# Side-chain swaps in a minibinder for a DUF4160 protein

The starting design was a 69-residue helical minibinder set against a DUF4160 domain-containing protein from Hyphomicrobiales. No binding was measured: every structure and effect described here is a prediction.

Target sequence: MPTIAIVDGIRIVIFFNDHDPPHFHGFLAEHRMRIDIAAVRSMDGGGTSAAERKLLAWTQEHRETLLAAWSDAQAGRTPRRIR

Starting design: SKRAIRKELEDLIEYLKKMPGMSKEDIIKNLEIMIDMNENDIEDGGEEAEPAPDYIEILKELIEELRNA

Co-folded model of the target and the binder:
Amino acid sequence: MPTIAIVDGIRIVIFFNDHDPPHFHGFLAEHRMRIDIAAVRSMDGGGTSAAERKLLAWTQEHRETLLAAWSDAQAGRTPRRIR
Amino acid sequence: SKRAIRKELEDLIEYLKKMPGMSKEDIIKNLEIMIDMNENDIEDGGEEAEPAPDYIEILKELIEELRNA
């Protein structure tokens, strides 16, 4: 997967040609999560799991870099990694 | 193992196929980005580089299969 970060075992992925708004996918085992980067909110209507709460806090901390990585991906460039 | 890597990547391709507006060419582009990310890790000598050669090899195989489909 085009993994830009791993957050507590959750793979953070941004895809080329994904739809707006800017968001990332989180993969943890069979769990699939989508986080709106700009709004710092779950897109799937759940949003209360421990995994999603961790992703929201992490997203808030890295919001600008995540938006840059989204822009990279939609331009067809390799998205920058987040340390 | 190569079998496990291939299964994971086949599952990713099926996930991408279900995304609205995701064409075969777009799927290939996503796989090409993954190759680039893994090639950079190998050249930097990262500790996660050991499985990367098999990962890149299988990515290239799947891209060719998609192009020839």

The binder's first helix lay across the target's M1, F15, H25 and F27, and the following loop reached N17 and D18. Its second helix ran from the target's F16 and N17 past P2, G76 and T78 to R81. From the third helix, binder Y55 hydrogen-bonded to the backbone of target M1.

In each round, a script made swaps in the incumbent, the best design so far, and the variant was compared with it.

## Round 1: L12F

Binder L12, in the first helix, rested against target M1 and F15. With phenylalanine there, predicted affinity fell. The ring kept those contacts and reached target P2, but binder Y15 stopped packing against target H25. The extra bulk may have disturbed how the helix sat.

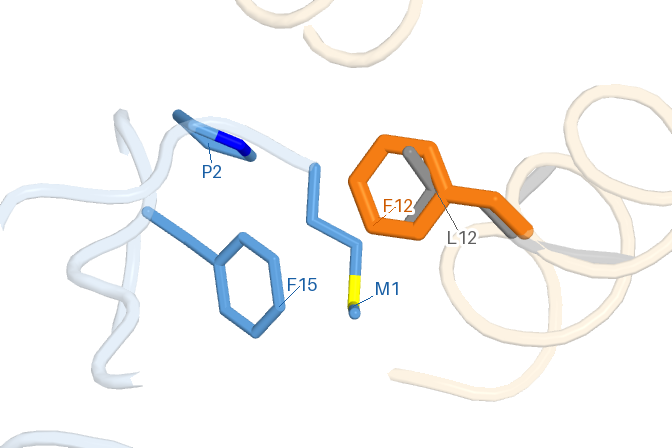
L12F beside target M1, P2 and F15, with the old side chain gray, the new one orange and target residues blue. Dashes in these pictures mark polar contacts in a single prediction; the discussion ignores those that don't recur across predictions.

## Round 2: D36S

Binder D36, in the second helix, hydrogen-bonded to target T78. Serine was favored by the calculation and was carried forward. It kept the bond and also nestled against T78, while binder I33 shifted from target T78 to G76 and binder Y55 lost its bond to target M1. A small polar group may have allowed a closer fit in this particular design.

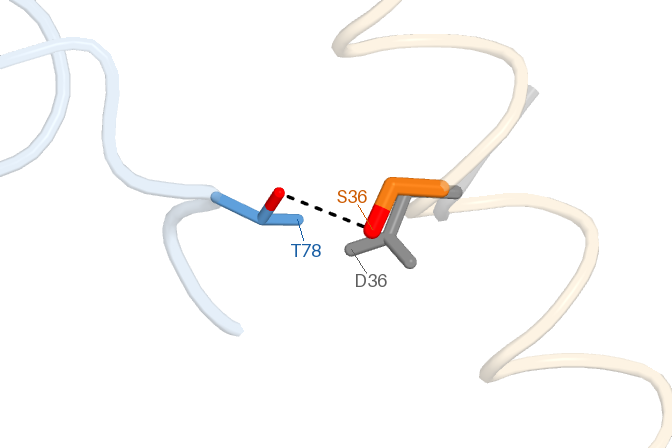
D36S beside target T78.

## Round 3: L9I/L12Y

Both leucines sat in the first helix, L9 grazing target M1 and L12 lying against M1 and F15. The variant was expected to be a much weaker binder, and it could not be placed reliably on the target. Crowding by a ring at position 12 would fit round 1, but either swap could have been responsible.

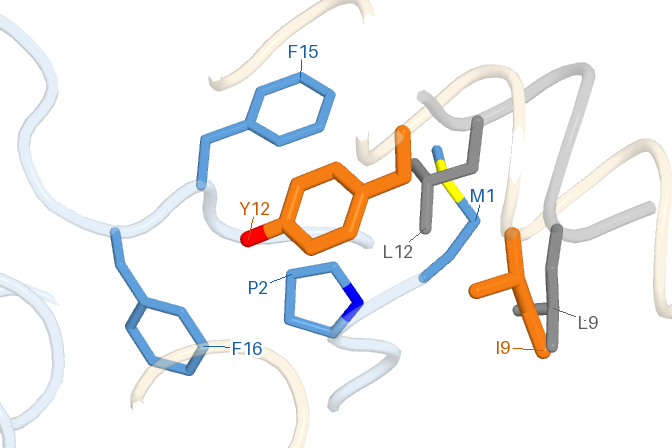
L12Y and L9I near target M1, P2, F15 and F16.

## Round 4: E8I/M34F

Binder E8 hydrogen-bonded to the backbone of target M1, and binder M34 leaned on target M1 and P2. Predicted affinity fell sharply, and no dependable binding arrangement emerged. Isoleucine's side chain cannot hydrogen-bond, and phenylalanine is stiffer than methionine, so both may have suited the target's N-terminus poorly.

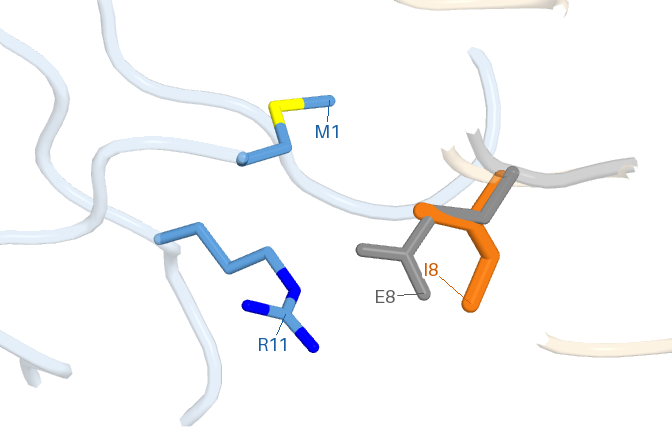
E8I near target M1 and R11, with the variant laid onto the earlier design's pose.

## Round 5: S36Y/Y55D

Binder S36 was bonded to and nestled against target T78, while Y55, in the third helix, had no lasting contact. The modelled interaction got weaker. Y36 only brushed T78, and D55 stayed clear of the target. Binder M37 reached target P79, but binder I33 left G76. Tyrosine was perhaps too long to reproduce serine's bond, though the second swap may also have mattered.

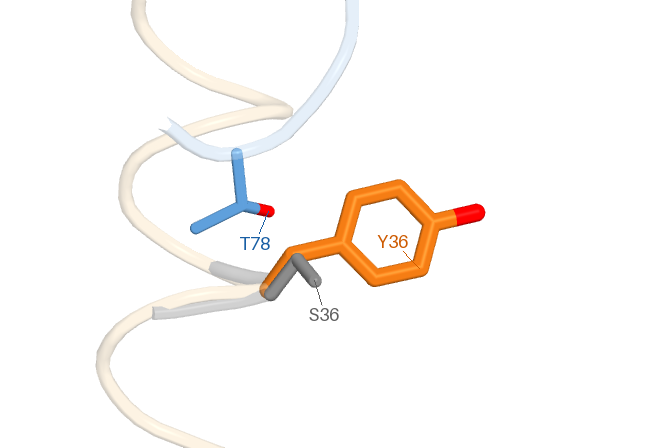
S36Y beside target T78.

## Round 6: L12V/D26Q

Binder L12 touched target M1 and F15, while D26, in the second helix, lay against target F16 and N17 and hydrogen-bonded to N17. The pair was disfavored by the calculation. Valine kept leucine's partners, but glutamine kept only F16, and binder K29 lost its bond to the backbone of target G76. The missing polar links offer one explanation, and valine's smaller size another.

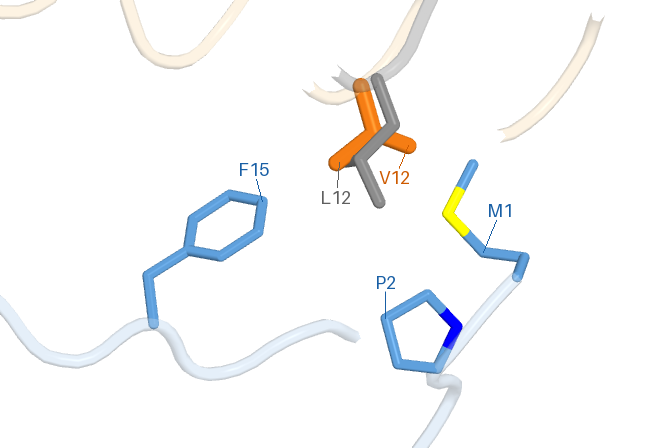
L12V beside target M1, P2 and F15.

## Round 7: D44E/P51T

Binder D44, in the second helix, formed a salt bridge with target R80, and P51, in the third, had no stable contact. Predicted affinity rose, and both swaps joined the incumbent. E44 bridged to target R83 instead, as did binder E48, and binder M37 reached target I4. T51 stayed off the target. Glutamate's longer reach may have suited the arginine-rich C-terminus, or removing proline may have let the third helix settle.

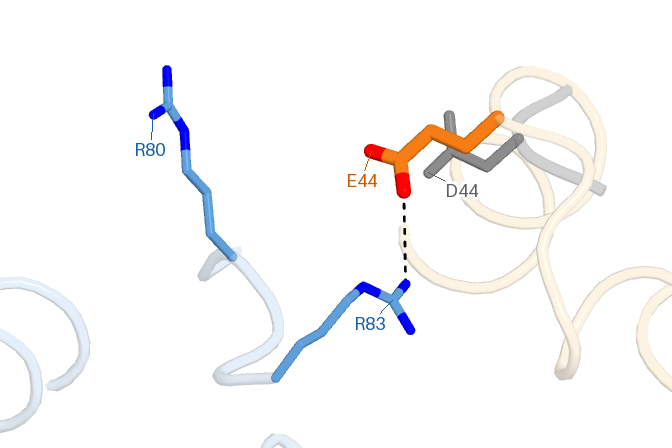
D44E with target R80 and R83.

## Round 8: I33W/S36T

In the second helix, I33 rested on target F16 and G76, and S36 hydrogen-bonded to target T78. The modelled interaction got much weaker. Tryptophan spread over target F15, F16, A73, R77, T78 and P79 and bonded to T78, which T36 hardly reached. Meanwhile, binder L12, K29 and M37 stopped packing against target M1, G76 and I4, respectively. The large ring may have gained its contacts by displacing its neighbors, although threonine's share is unknown.

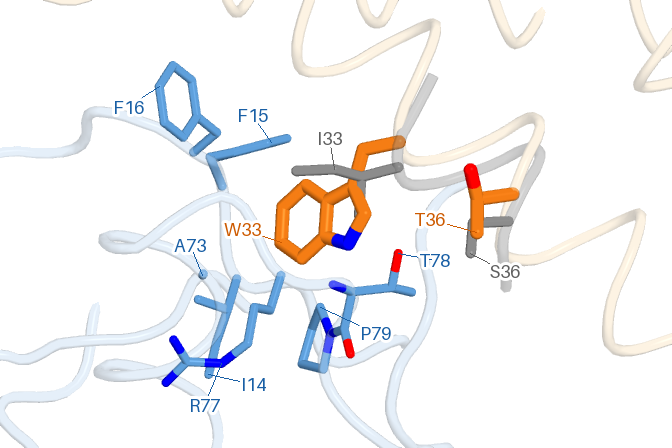
I33W and S36T among target I14, F15, F16, A73, R77, T78 and P79.

## Round 9: D11E

Binder D11, in the first helix, had no lasting contact with the target. Glutamate left predicted affinity essentially unchanged and was not kept. It also stayed out of the interface, so the same charge on a longer side chain presumably mattered little.

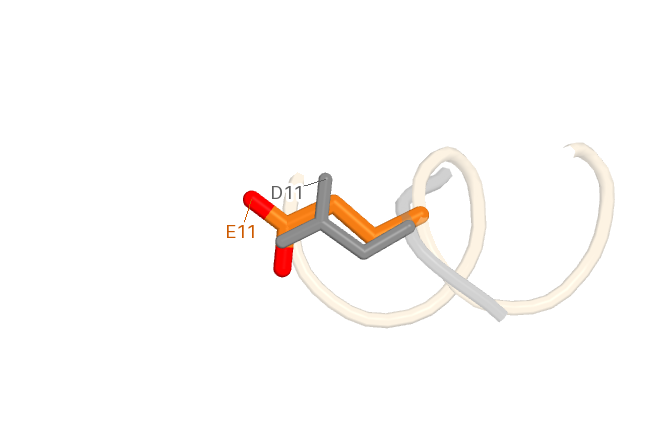
D11E, with no target residue close enough to be drawn.

## Round 10: E50I

Binder E50 sat in the third helix without engaging the target. The calculation was indifferent to isoleucine there, and the incumbent stood. I50 found no partner either, which probably explains why trading a charge for a hydrophobic group had so little effect.

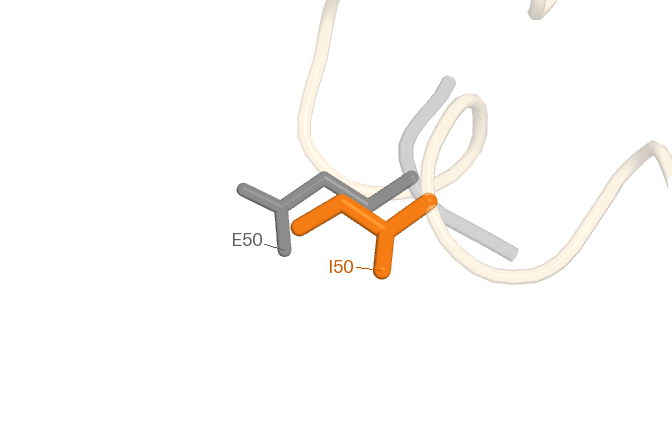
E50I, with no target residue near enough to show.

## Round 11: E43A

Binder E43, in the second helix, made no stable contact with the target. The alanine variant was expected to bind about as well as the incumbent and was set aside. A43 was likewise out of contact, suggesting that this acid contributed little to the interface.

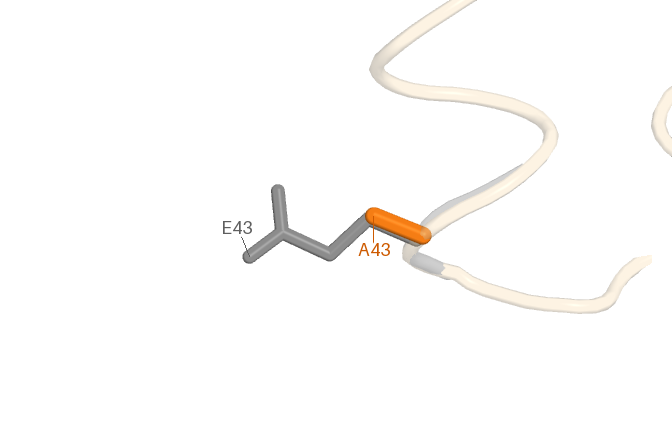
E43A, with no target residue within drawing range.

## Round 12: M19Y

From the loop after the first helix, binder M19 lay against target F15, D18 and H25. Tyrosine was disfavored by the calculation. It hydrogen-bonded to D18 and H25 but left F15. Binder Y15 lost its hold on target H25, and binder E8 its packing against target M1. The new tyrosine seems to have competed with Y15 for a histidine that flexible methionine could share.

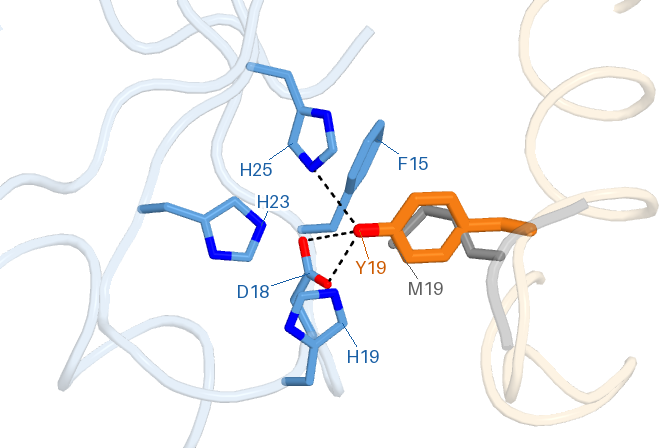
M19Y among target F15, D18, H19, H23 and H25.

## Round 13: I13V/N38S

Neither binder I13, in the first helix, nor N38, in the second, was in sustained contact with the target. Predicted affinity rose sharply, and the variant became the incumbent. V13 stayed off the target, and S38 only grazed target P2. Elsewhere, binder M37 reached target T3, binder E48 bridged to R81, and binder Y55 regained its bond to the M1 backbone, while binder L12 left M1. Smaller side chains may have let the helices settle, but the direct contacts do not explain the gain, and neither swap was tested alone.

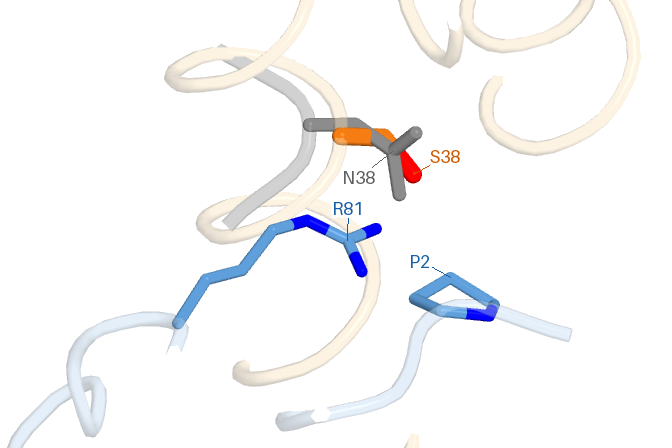
N38S near target P2 and R81.

## Round 14: L9F/L16Y

In the first helix, L9 rested on target M1 and L16 on target F15. This variant was expected to be a far weaker binder. Y16 still met F15, but F9 only skimmed M1. Binder Y15 lost target F27 and R32, and binder M19 lost H25. One or both rings may have pushed the helix away from the target's strands.

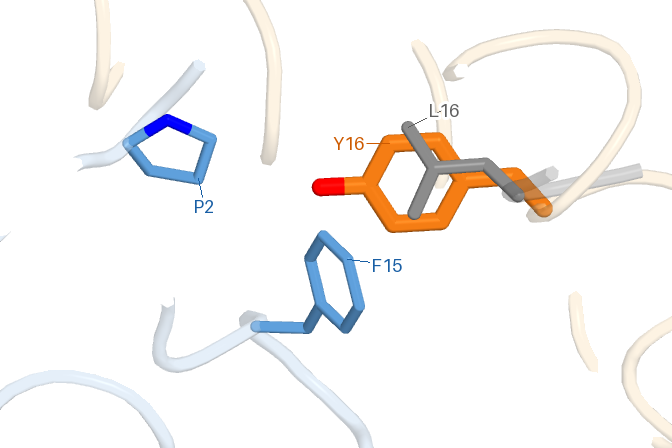
L16Y near target P2 and F15.

## Round 15: L9K/E48W

Binder L9 touched target M1, while E48, in the third helix, lay along target R81 and formed salt bridges with R81 and R83. The calculation strongly disfavored the pair. K9 scarcely reached M1, and W48 lay against target T3, I6 and R81 without the bridges. Binder E8 lost its bond to target M1 and binder M19 left H25, although binder L12, M22 and M34 gained contacts. Adding a charge at a hydrophobic contact and removing one beside the arginines could both have been costly.

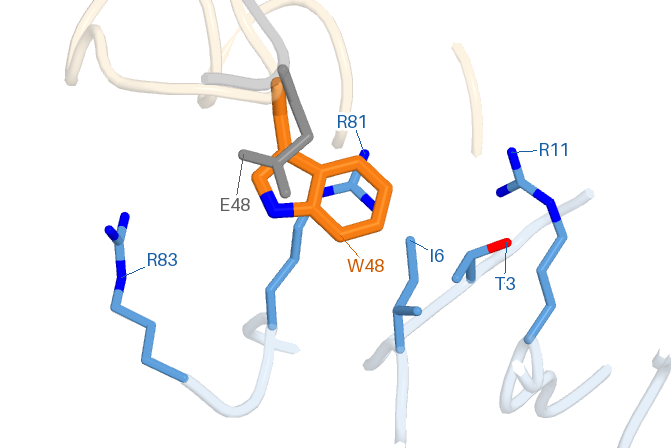
E48W among target T3, I6, R11, R81 and R83.

## Round 16: Y15R/K29Y

Binder Y15 covered target F15, H25, F27 and R32 and hydrogen-bonded to H25. Binder K29 lay along target F16 and G76, bonding to the G76 backbone. Predicted affinity dropped steeply, and the binder's placement became uncertain. Arginine may have been a poor match for an aromatic patch bordered by another arginine, and tyrosine may have failed to replace lysine's backbone bond. The two effects could not be separated.

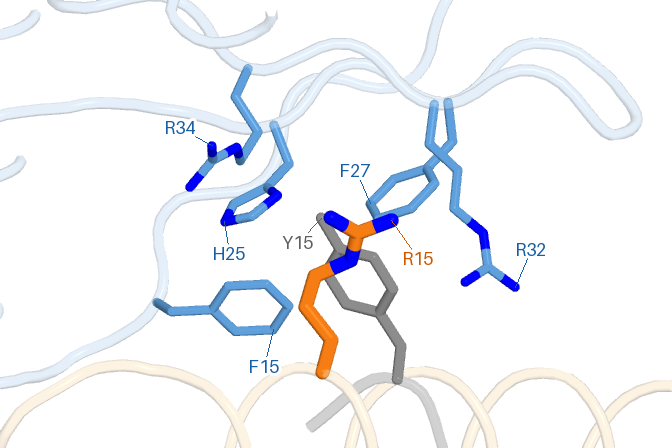
Y15R near target F15, H25, F27, R32 and R34.

## Round 17: N30L

Binder N30, in the second helix, sat against target F15 and F16 and hydrogen-bonded to the F16 backbone. With leucine, the modelled interaction got far weaker, and no reliable pose was found. Leucine is similar in size but lacks the amide, so this single swap suggests that the backbone bond was an anchor, even among hydrophobic neighbors.

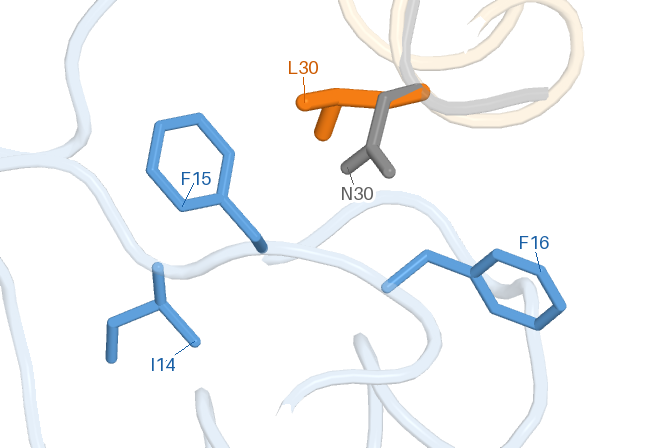
N30L near target I14, F15 and F16, with the variant laid onto the earlier design's pose.

## Round 18: S36D/E44N

Binder S36 hydrogen-bonded to target T78, and binder E44 bridged to target R83. Predicted affinity held about level, and the incumbent stayed. D36 both bonded to and packed against T78, N44 made no lasting contact, and binder I33 left target F16. Serine's earlier advantage may have depended on its surroundings, and the bridge from position 44 appeared dispensable, unless the swaps offset each other.

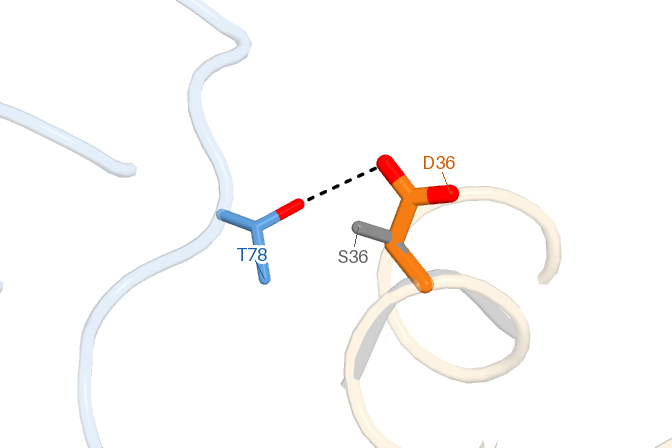
S36D beside target T78.

## Round 19: Y55W

Binder Y55 rested on target M1 and P2 and hydrogen-bonded to the M1 backbone. Tryptophan made no clear difference to the modelled interaction and was not adopted. It kept the packing without the bond, and binder L12 touched target M1 again. Aromatic cover may have mattered more here than the hydroxyl.

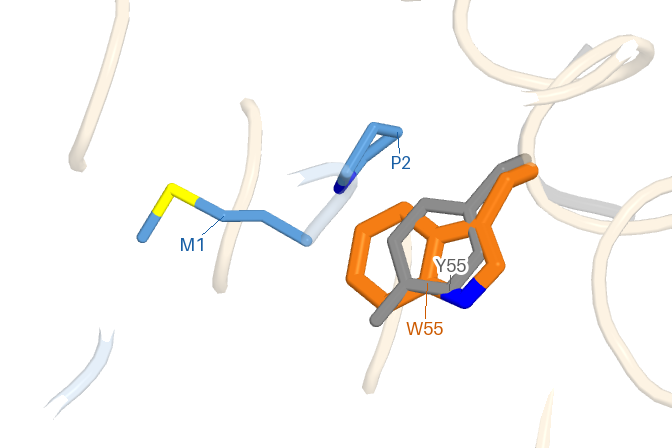
Y55W beside target M1 and P2.

## The resulting design

The best design came from round 13 and carried I13V/D36S/N38S/D44E/P51T. It was expected to be a much stronger binder than the start, and its interface was predicted with confidence.

Final design: SKRAIRKELEDLVEYLKKMPGMSKEDIIKNLEIMISMSENDIEEGGEEAETAPDYIEILKELIEELRNA

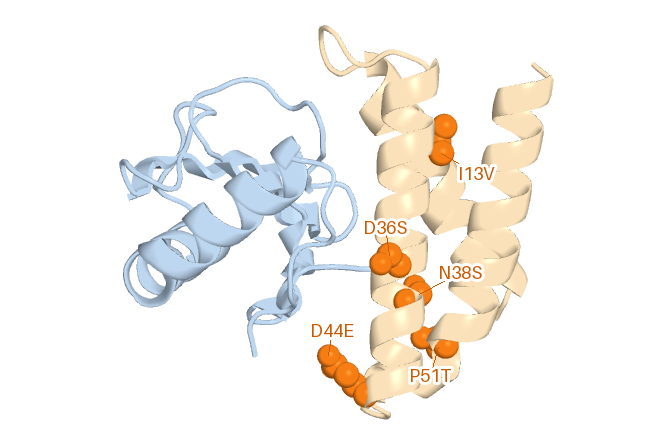
The whole final complex, with the target pale blue, the binder pale orange and side chains that differ from the start as orange spheres.

## What this target wants from a binder

Around target M1, P2 and F15, the predictions favored keeping binder leucines at 9, 12 and 16, methionines at 19, 34 and 37, and tyrosine or tryptophan at 55. Binder Y15 suited the aromatic patch of target F15, H25 and F27, and binder I33 fitted beside F16 and G76.

The favored polar links ran from binder N30, K29 and E8 to the backbones of target F16, G76 and M1, respectively, and from binder D26 to target N17. Only N30 was tested alone. A short polar residue at binder position 36, serine or aspartate, suited target T78. Binder acids at 41 and 48 complemented the C-terminal arginines, with the one at 44 apparently optional.

Away from direct contact, the calculation favored the smaller pair V13 and S38 and tolerated swaps at binder positions 11, 43 and 50. It disfavored variants that removed the N30 amide or put new rings into the packed interface, even when those rings reached more of the target.